Student: The target is a DUF2024 domain-containing protein from Nitrospirota: METVKVFDTWVEVPGRTLHFDVMTGDETTALKLANEHVAALGHRAVTVTAQECRFCHAEPLVMFSEQQQAEFRRSGGFIVSLPA

The starting antibody Fv is: VH: QVQLVQSGAEVKKPGASVKVSCKASGYTSTSLYIHWVRQAPGQGLEWMGRISLYVGLIKYAPRLQDRVTMTRDTSTSTVYMELSSLRSEDTAVYYCARFQSYEKDYWGQGTTVTVSS VL: DVVMTQSPLSLPVTLGQPASISCKSSQSLLDSKGDNPLNWFQQRPGQSPRRLIYEASNRLSGVPDRFSGSGSGTDFTLKISRVEAEDVGVYYCMQHEHELLTFGQGTRLEIK

Predicted starting complex, target first:
């Protein structure tokens, strides 16, 4: 069964640092999804840093909502952002 | 400036419930797994469980799972721990904490819960 | 469930002398990456716990060099090379490899 890890992701953009979580199985996928997310927000040529949250213990994919499971299967993971 | 601020001390009778809050402020990350740890007078630390503030995943310590409920309010960045059917041995200081692998932990100031008849 | 067993439970030490605290896990903590998610905490009287060591042997920022951790798998050790008065308190090991976090029962360090 697939497991989901939490990657703390940092991106420096003009004027601030974006922090968001990438929920995926490995660091390579975390960086890929983080870059795609940042690009979708309109930021390019930025440095992305991701780090596994070891205290956020990995969870089986089935523990997440059906929508999150579908996004994971479609894209290899999903993004969790702070509410605005 | 990361802070975890807990609700104030409580005095309860056996059989009652207590709900302790933990408000997170100063965070810029969505990785907010808040752990609850308690300590009875003169005793060691006991992990009670954890909750992810923005994802909503919860894990309880098995010894307590029948009596503990953790909830969250994302609009106020607050998590809650409720312990029901209180007994005298539940008298303790209750901490919320956020652990980071390589960085300093952040601990709430602790909430003293006293259960006495 | 993973049980963490500390010894000794009470550790009187002469000021300036070394101290050593053992922590044994009922199951191996060695993860697939070769790391041991084993932490050491210090709790001074009347204070919240403070983490000193992560991943068995790494000091957190601001922790004095006299504290060191070692071990792997099931056997871990915290050492204080020269005990100072401010080191009085209770020391806990804690594992986070298995999904339930567990603390050892604590070792009370006292100056004799």
């Amino acid at each position: 069964m697939e497991t989901v890890k939490v990657f703390d992701t940092w991106v420096e953009v003009p004027g601030r640092t974006l922090h968001f979580d990438v929920m995926t199985g490995d660091e390579t996928t975390a960086l890929k999804l983080a870059n795609e997310h940042v690009a979708a927000l309109g930021h390019r040529a930025v440095t992305v840093t991701a780090q596994e949250c070891r205290f956020c213990h990995a969870e089986p994919l089935v523990m997440f909502s059906e929508q999150q499971q579908a996004e994971f299967r479609r894209s290899g993971g999903f993004i969790v952002s702070l509410p605005a | 400036q990361v802070q975890l601020v807990q609700s104030g001390a409580e005095v309860k009778k056996p059989g009652a419930s207590v709900k302790v809050s933990c408000k997170a402020s100063g965070y810029t990350s969505t990785s907010l797994y808040i752990h609850w740890v308690r300590q009875a007078p003169g005793q060691g630390l006991e992990w009670m469980g954890r909750i992810s503030l923005y994802v909503g995943l919860i894990k309880y310590a098995p010894r307590l799972q029948d009596r503990v409920t953790m909830t969250r309010d994302t609009s106020t960045s607050t998590v809650y721990m409720e312990l029901s059917s209180l007994r005298s041995e539940d008298t303790a200081v209750y901490y919320c904490a956020r652990f980071q692998s390589y960085e300093k932990d952040y601990w709430g100031q602790g909430t003293t819960v006293t259960v006495s008849s | 469930d993973v049980v963490m067993t500390q010894s000794p439970l009470s550790l009187p030490v002469t000021l300036g002398q070394p101290a050593s605290i053992s922590c044994k896990s009922s199951q191996s903590l060695l993860d697939s990456k070769g790391d041991n998610p084993l932490n050491w905490f210090q709790q001074r009287p009347g204070q919240s716990p403070r983490r000193l060591i992560y991943e068995a042997s790494n000091r957190l920022s601001g922790v004095p060099d006299r504290f060191s951790g070692s071990g792997s798998g099931t056997d871990f050790t915290l050492k204080i090379s020269r005990v100072e008065a401010e080191d009085v308190g209770v020391y806990y090991c804690m594992q986070h490899e298995h999904e339930l976090l567990t603390f050892g029962q604590g070792t009370r360090l006292e100056i004799k």

Tutor: All structures here are computed, and the effect of each swap is inferred from those predictions rather than measured.

Student: Numbering each chain sequentially, with H: and L: for the antibody's heavy and light chains and no prefix for the target, what does L:E99H do? L:Glu99, in CDR-L3, rests against His57.

Tutor: Predicted binding is essentially unchanged, so the start remains our reference, the best design so far. The histidine only grazes His57, suggesting that the glutamate's packing matters little.

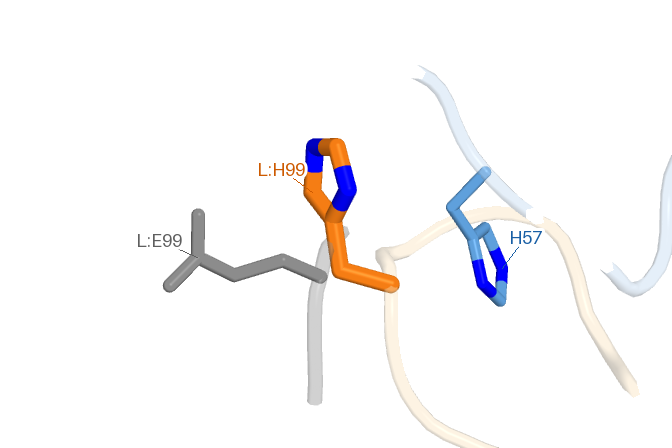
L:E99H beside target His57, with the old side chain gray, the new one orange and target residues blue. Throughout, dashed lines are the polar contacts of just the one model drawn; the description keeps to bonds found in a majority of the models.

Student: What about L:P37Q with L:L101F? L:Pro37 in CDR-L1 hardly reaches Arg54, and L:Leu101 in CDR-L3 lies against Phe55.

Tutor: The calculation has no real preference, and the reference stays. Glutamine packs against Arg54, phenylalanine meets Phe55 and His57, and L:His96 gains a hydrogen bond to the Arg54 backbone. Added contacts need not improve a design.

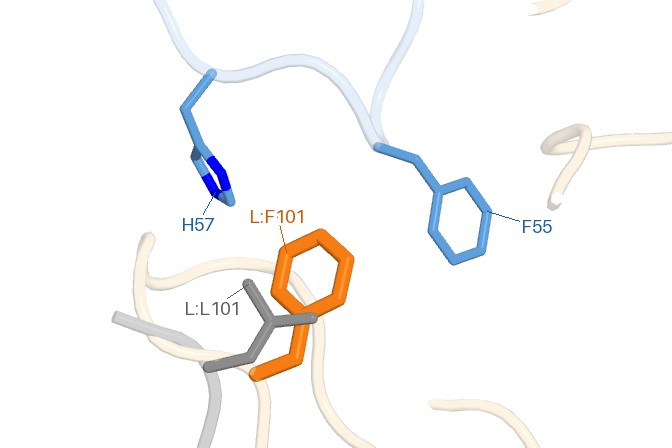
L:L101F with target Phe55 and His57.

Student: And L:P37L alone, at that same proline near Arg54?

Tutor: It is predicted to boost binding greatly and becomes the reference. Leucine itself only brushes Arg54, but H:Ser101 now packs against that arginine, L:His96 hydrogen-bonds to its backbone, and the L:Glu97 backbone bonds to His57. Leucine may help the surrounding loops settle. Simply removing proline seems insufficient, given the glutamine variant, although that carries another swap.

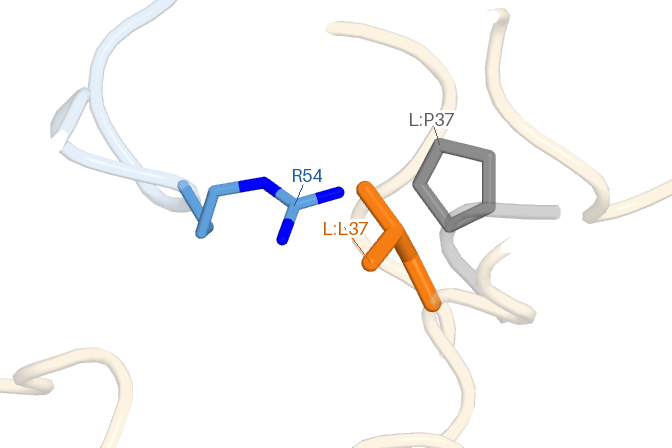
L:P37L with target Arg54.

Student: How does H:Y54R with L:H98Y fare? H:Tyr54 in CDR-H2 sits on Leu82 and Pro83, while L:His98 in CDR-L3 skims His57.

Tutor: The pair is disfavored by the calculation. Arginine lies against Val80 and Leu82, H:Val55 loses Val80, and the new tyrosine still only skims His57. A charge may suit that nonpolar patch poorly, but neither swap is isolated.

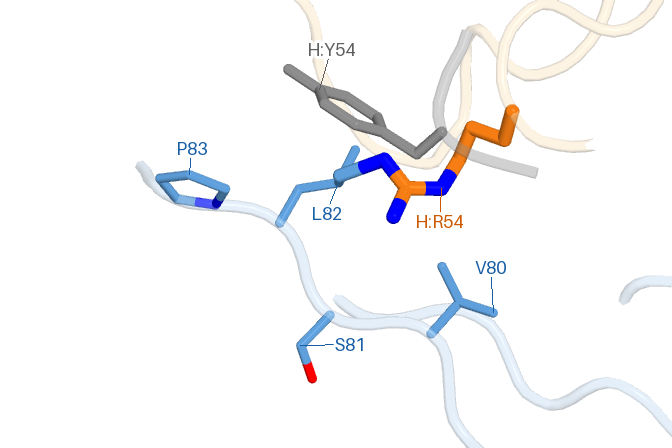
H:Y54R with target Val80, Ser81, Leu82 and Pro83.

Student: In CDR-H1, H:Ser29 lightly touches Asp8, His19 and Leu82, and H:Tyr33 packs against Cys56. What do H:S29T and H:Y33F do?

Tutor: They leave predicted binding about level and are not kept. Threonine hydrogen-bonds to Asp21 and phenylalanine retains Cys56, while the L:Glu97 bond to His57 disappears. Gains and losses may cancel.

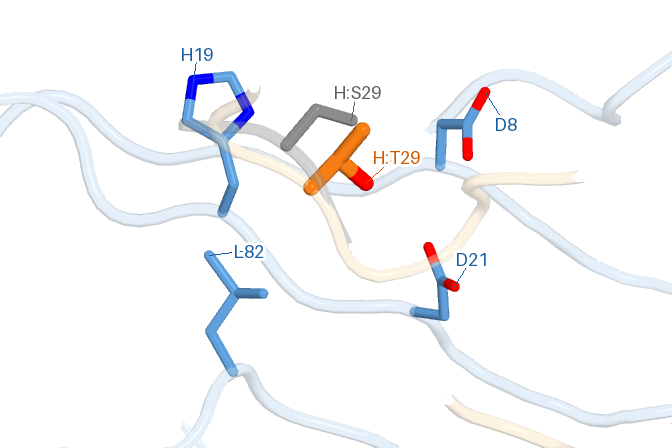
H:S29T with target Asp8, His19, Asp21 and Leu82.

Student: What about H:S29A with H:S31N? H:Ser31 makes only glancing contact with Asp8 and Asp21.

Tutor: This variant is predicted to diminish binding. Alanine remains at the edge of His19 and Leu82, and asparagine finds no stable partner. Small hydroxyl groups may suit the nearby aspartates, though such faint contacts explain little.

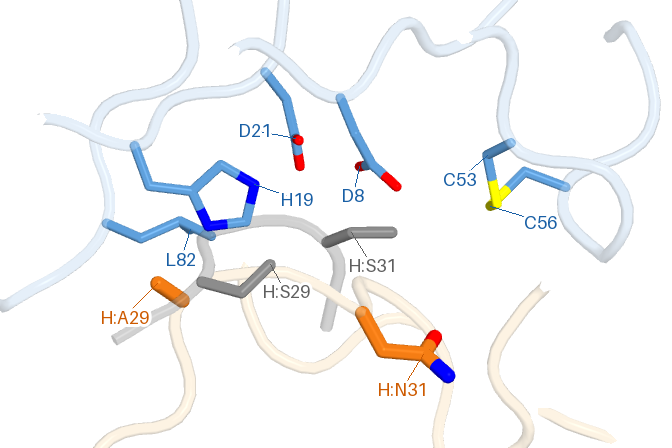
H:S29A and H:S31N with target residues including Asp8, His19, Asp21 and Leu82.

Student: H:Phe99 in CDR-H3 lies against Phe55, and L:Asp31 in CDR-L1 forms a salt bridge with Arg54. What happens with H:F99R and L:D31G?

Tutor: They are strongly disfavored by the calculation. The antibody cannot be placed reliably, so its new contacts are unknown. Losing both aromatic packing and a charge partner is a plausible cause.

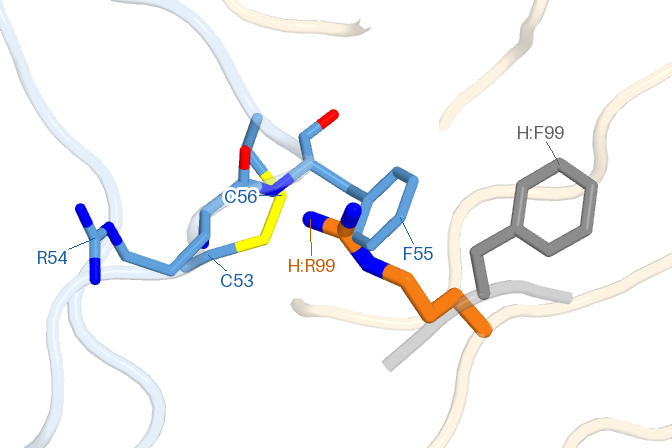
H:F99R, overlaid on the reference pose, with target Cys53, Arg54, Phe55 and Cys56.

Student: And H:F99L with L:L101M, where both original residues touch Phe55?

Tutor: Binding is predicted to diminish. Both replacements still meet Phe55, and methionine also reaches His57, but the backbones of L:His96 and L:Glu97 lose their hydrogen bonds to His57. Side-chain shape around Phe55 may matter as well as hydrophobicity.

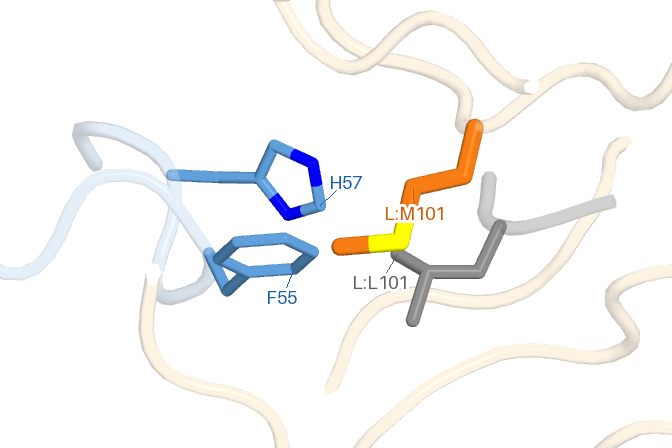
L:L101M with target Phe55 and His57.

Student: H:Leu57 in CDR-H2 contacts Glu59, Met63 and Phe64, while H:Gln100 in CDR-H3 grazes Phe55. What do H:L57V and H:Q100R do?

Tutor: This variant is favored by the calculation and becomes the reference. Arginine forms salt bridges with Asp8 and Asp21 and packs against Cys53, while valine keeps only Glu59. The pose shifts: H:Tyr27 reaches Pro83, H:Tyr33 engages His57, H:Tyr54 leaves Leu82 and Pro83, and H:Arg50 loses its salt bridge to Glu59. Pairing a positive charge with the aspartates is a likely benefit, though the swaps cannot be credited separately.

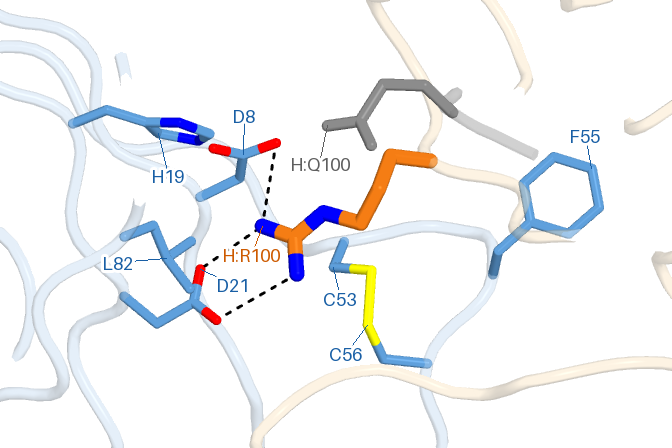
H:Q100R with target residues including Asp8, Asp21, Cys53 and Phe55.

Student: In CDR-H2, H:Arg50 now packs against and hydrogen-bonds to His57, and H:Val57 touches Glu59. What about H:R50G with H:V57F?

Tutor: Together they are predicted to diminish binding sharply. Phenylalanine spreads over His57, Glu59 and Pro60, but glycine makes no lasting contact, and H:Tyr33 loses its hydrogen bonds to Glu59 and the His57 backbone. The added bulk apparently cannot replace that polar network.

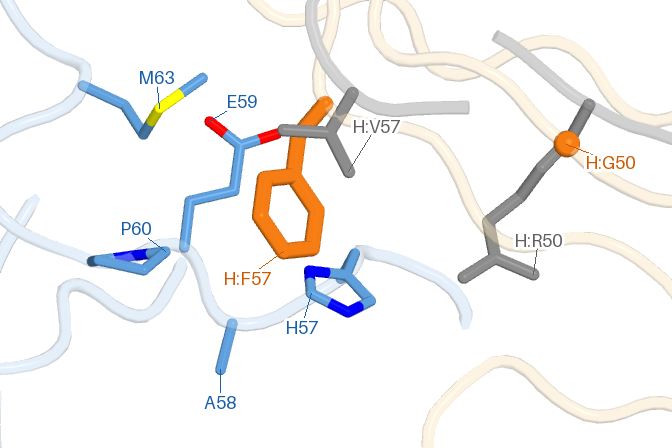
H:V57F and H:R50G with target His57, Ala58, Glu59, Pro60 and Met63.

Student: H:Leu32 in CDR-H1 has no consistent target partner, while H:Tyr54 now lies against Phe64 and Gln68, hydrogen-bonding to the latter. How do H:L32N and H:Y54D fare?

Tutor: They are predicted to boost binding, and both enter the reference. The H:Asn32 backbone hydrogen-bonds to His57, which the aspartate only brushes. H:Ser52 takes over from H:Arg50 in holding His57, and H:Val57 reaches Met63. The benefit may come from this rearrangement more than from contacts of the new side chains.

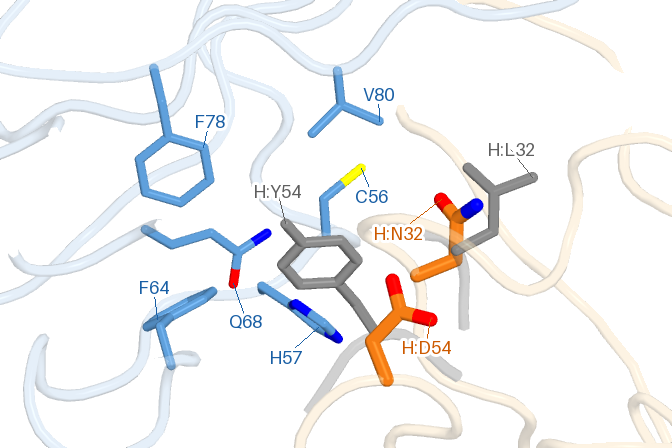
H:Y54D and H:L32N with target residues including His57, Phe64 and Gln68.

Student: What about H:D54Y with H:S101N? H:Asp54 sits at the fringe of His57, and H:Ser101 in CDR-H3 touches Cys53 and hydrogen-bonds to the backbones of Arg54 and Phe55.

Tutor: The calculation disfavors this heavily. The pose shifts, with tyrosine back on Leu82 and Pro83 and asparagine bonding to the backbones of Glu52 and Arg54. H:Tyr27 loses Pro83, and H:Tyr33 loses its His57 packing and Glu59 bond, which may outweigh the gains.

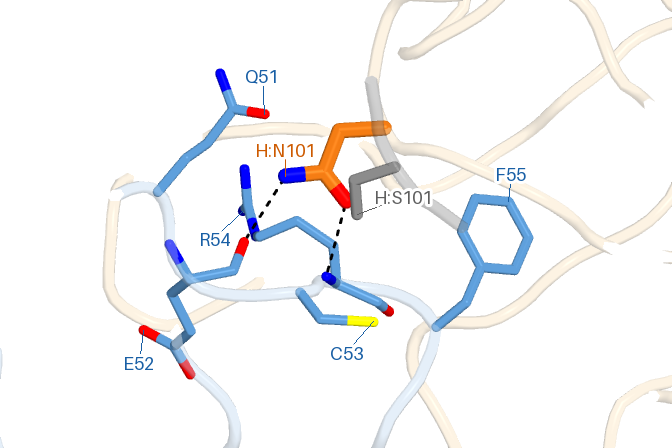
H:S101N with target Gln51 through Phe55.

Student: And H:D54Y with H:Y102N? H:Tyr102 in CDR-H3 rests on Gln51 and hydrogen-bonds to the Glu52 backbone.

Tutor: That pair is predicted to diminish binding. H:Tyr54 finds no regular partner, asparagine only grazes Asp8 and Gln51, and H:Ser101 loses Cys53 and its bond to Phe55. A looser CDR-H3 could contribute, but either swap might be responsible.

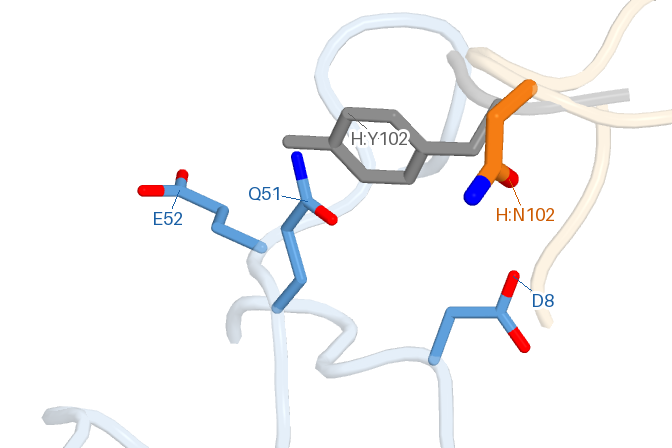
H:Y102N with target Asp8, Gln51 and Glu52.

Student: What if H:S101N and H:Y102N come together, replacing both residues along the stretch from Gln51 to Phe55?

Tutor: This is also disfavored by the calculation. H:Asn101 keeps Cys53 and bonds to the backbones of Glu52 and Arg54, while H:Asn102 scarcely reaches Asp8. H:Glu103 gains contacts with Trp10 and His19, apparently without making up for the altered fit.

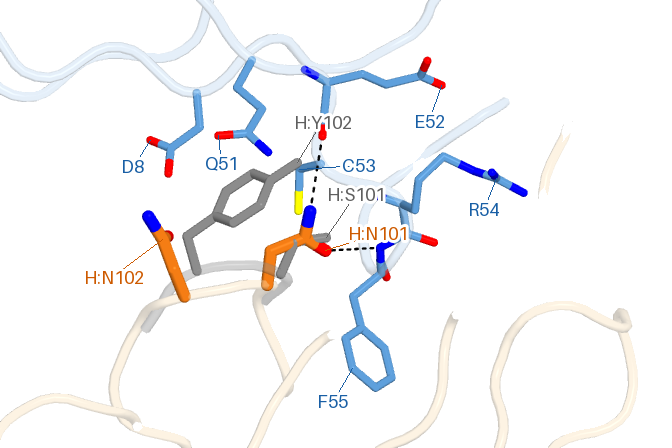
H:S101N and H:Y102N with target Asp8 and Gln51 through Phe55.

Student: What does H:D54Y do alone, given the aspartate's light touch on His57?

Tutor: It is predicted to diminish binding greatly. Tyrosine makes no persistent contact, and packing is lost between H:Ser52 and His57, H:Val57 and Met63, and H:Arg100 and Cys53. Direct contacts don't explain the aspartate's value, so it may support its neighbors' placement. Since the penalty is milder with H:Y102N added, that earlier pair gives no evidence that H:Tyr102 is needed.

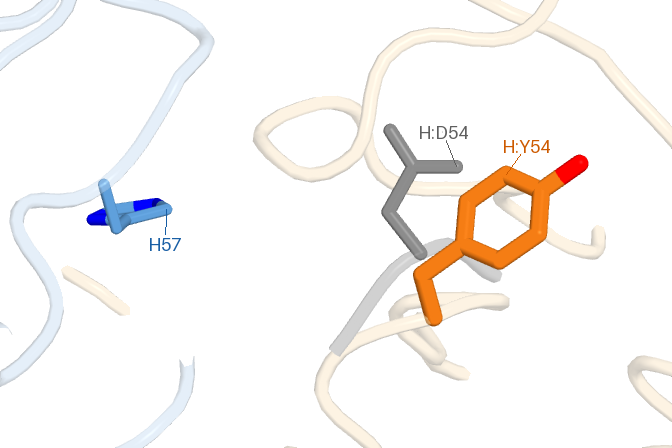
H:D54Y with target His57.

Student: And H:S101N alone, at the serine that holds Cys53 and the backbones of Arg54 and Phe55?

Tutor: The calculation disfavors it, so the reference stands. Asparagine preserves those contacts, but H:Tyr102 loses its bond to the Glu52 backbone, and a new salt bridge from L:Lys33 to Glu27 seems not to compensate. The smaller serine probably fits this target loop better.

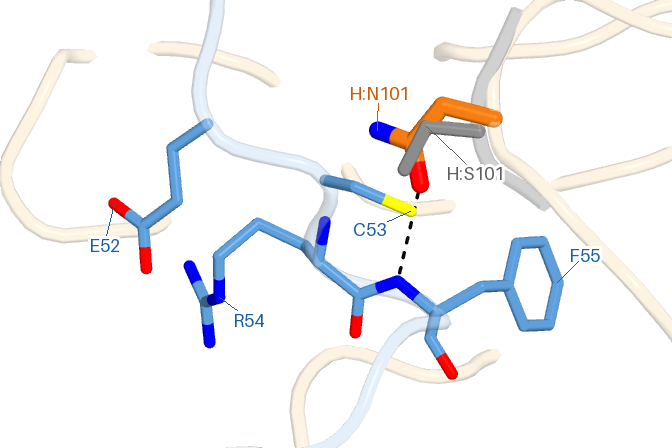
H:S101N with target Glu52, Cys53, Arg54 and Phe55.

Student: Which design ranks highest overall?

Tutor: The one carrying L:P37L, H:L57V, H:Q100R, H:L32N and H:Y54D. It is strongly favored over the start, and its interface is predicted with confidence. Its sequence is: VH: QVQLVQSGAEVKKPGASVKVSCKASGYTSTSNYIHWVRQAPGQGLEWMGRISLDVGVIKYAPRLQDRVTMTRDTSTSTVYMELSSLRSEDTAVYYCARFRSYEKDYWGQGTTVTVSS VL: DVVMTQSPLSLPVTLGQPASISCKSSQSLLDSKGDNLLNWFQQRPGQSPRRLIYEASNRLSGVPDRFSGSGSGTDFTLKISRVEAEDVGVYYCMQHEHELLTFGQGTRLEIK

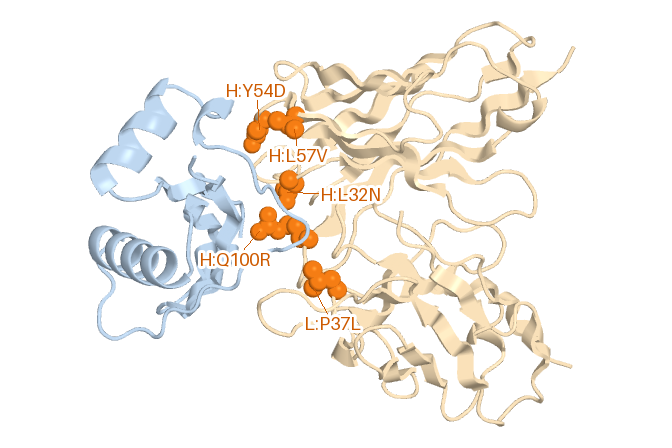
The whole final complex, with the target pale blue, the binder pale orange and side chains that differ from the start as orange spheres.

Student: What does this target want from a binder?

Tutor: The predictions favor a close fit around the target loop from Gln51 to Glu59. Phe55 takes aromatic and hydrophobic packing from H:Phe99, L:Met94 and L:His96. Arg54 takes the acidic L:Asp31 and L:Glu97, with L:Leu37 alongside. Asp8 and Asp21 pair with the positive H:Arg100, while His57 and Glu59 take hydrogen bonds from H:Ser52, H:Tyr33 and the CDR-H1 backbone.

Single swaps give the clearest preferences: leucine over proline at L:37, aspartate over tyrosine at H:54, and serine over asparagine at H:101. Paired swaps argue, less specifically, against disturbing the partners of Phe55 and Arg54, or trading H:Arg50 for glycine while enlarging H:Val57. Above all, the predictions favor side chains that preserve their neighbors' contacts, even where they hardly touch the target themselves.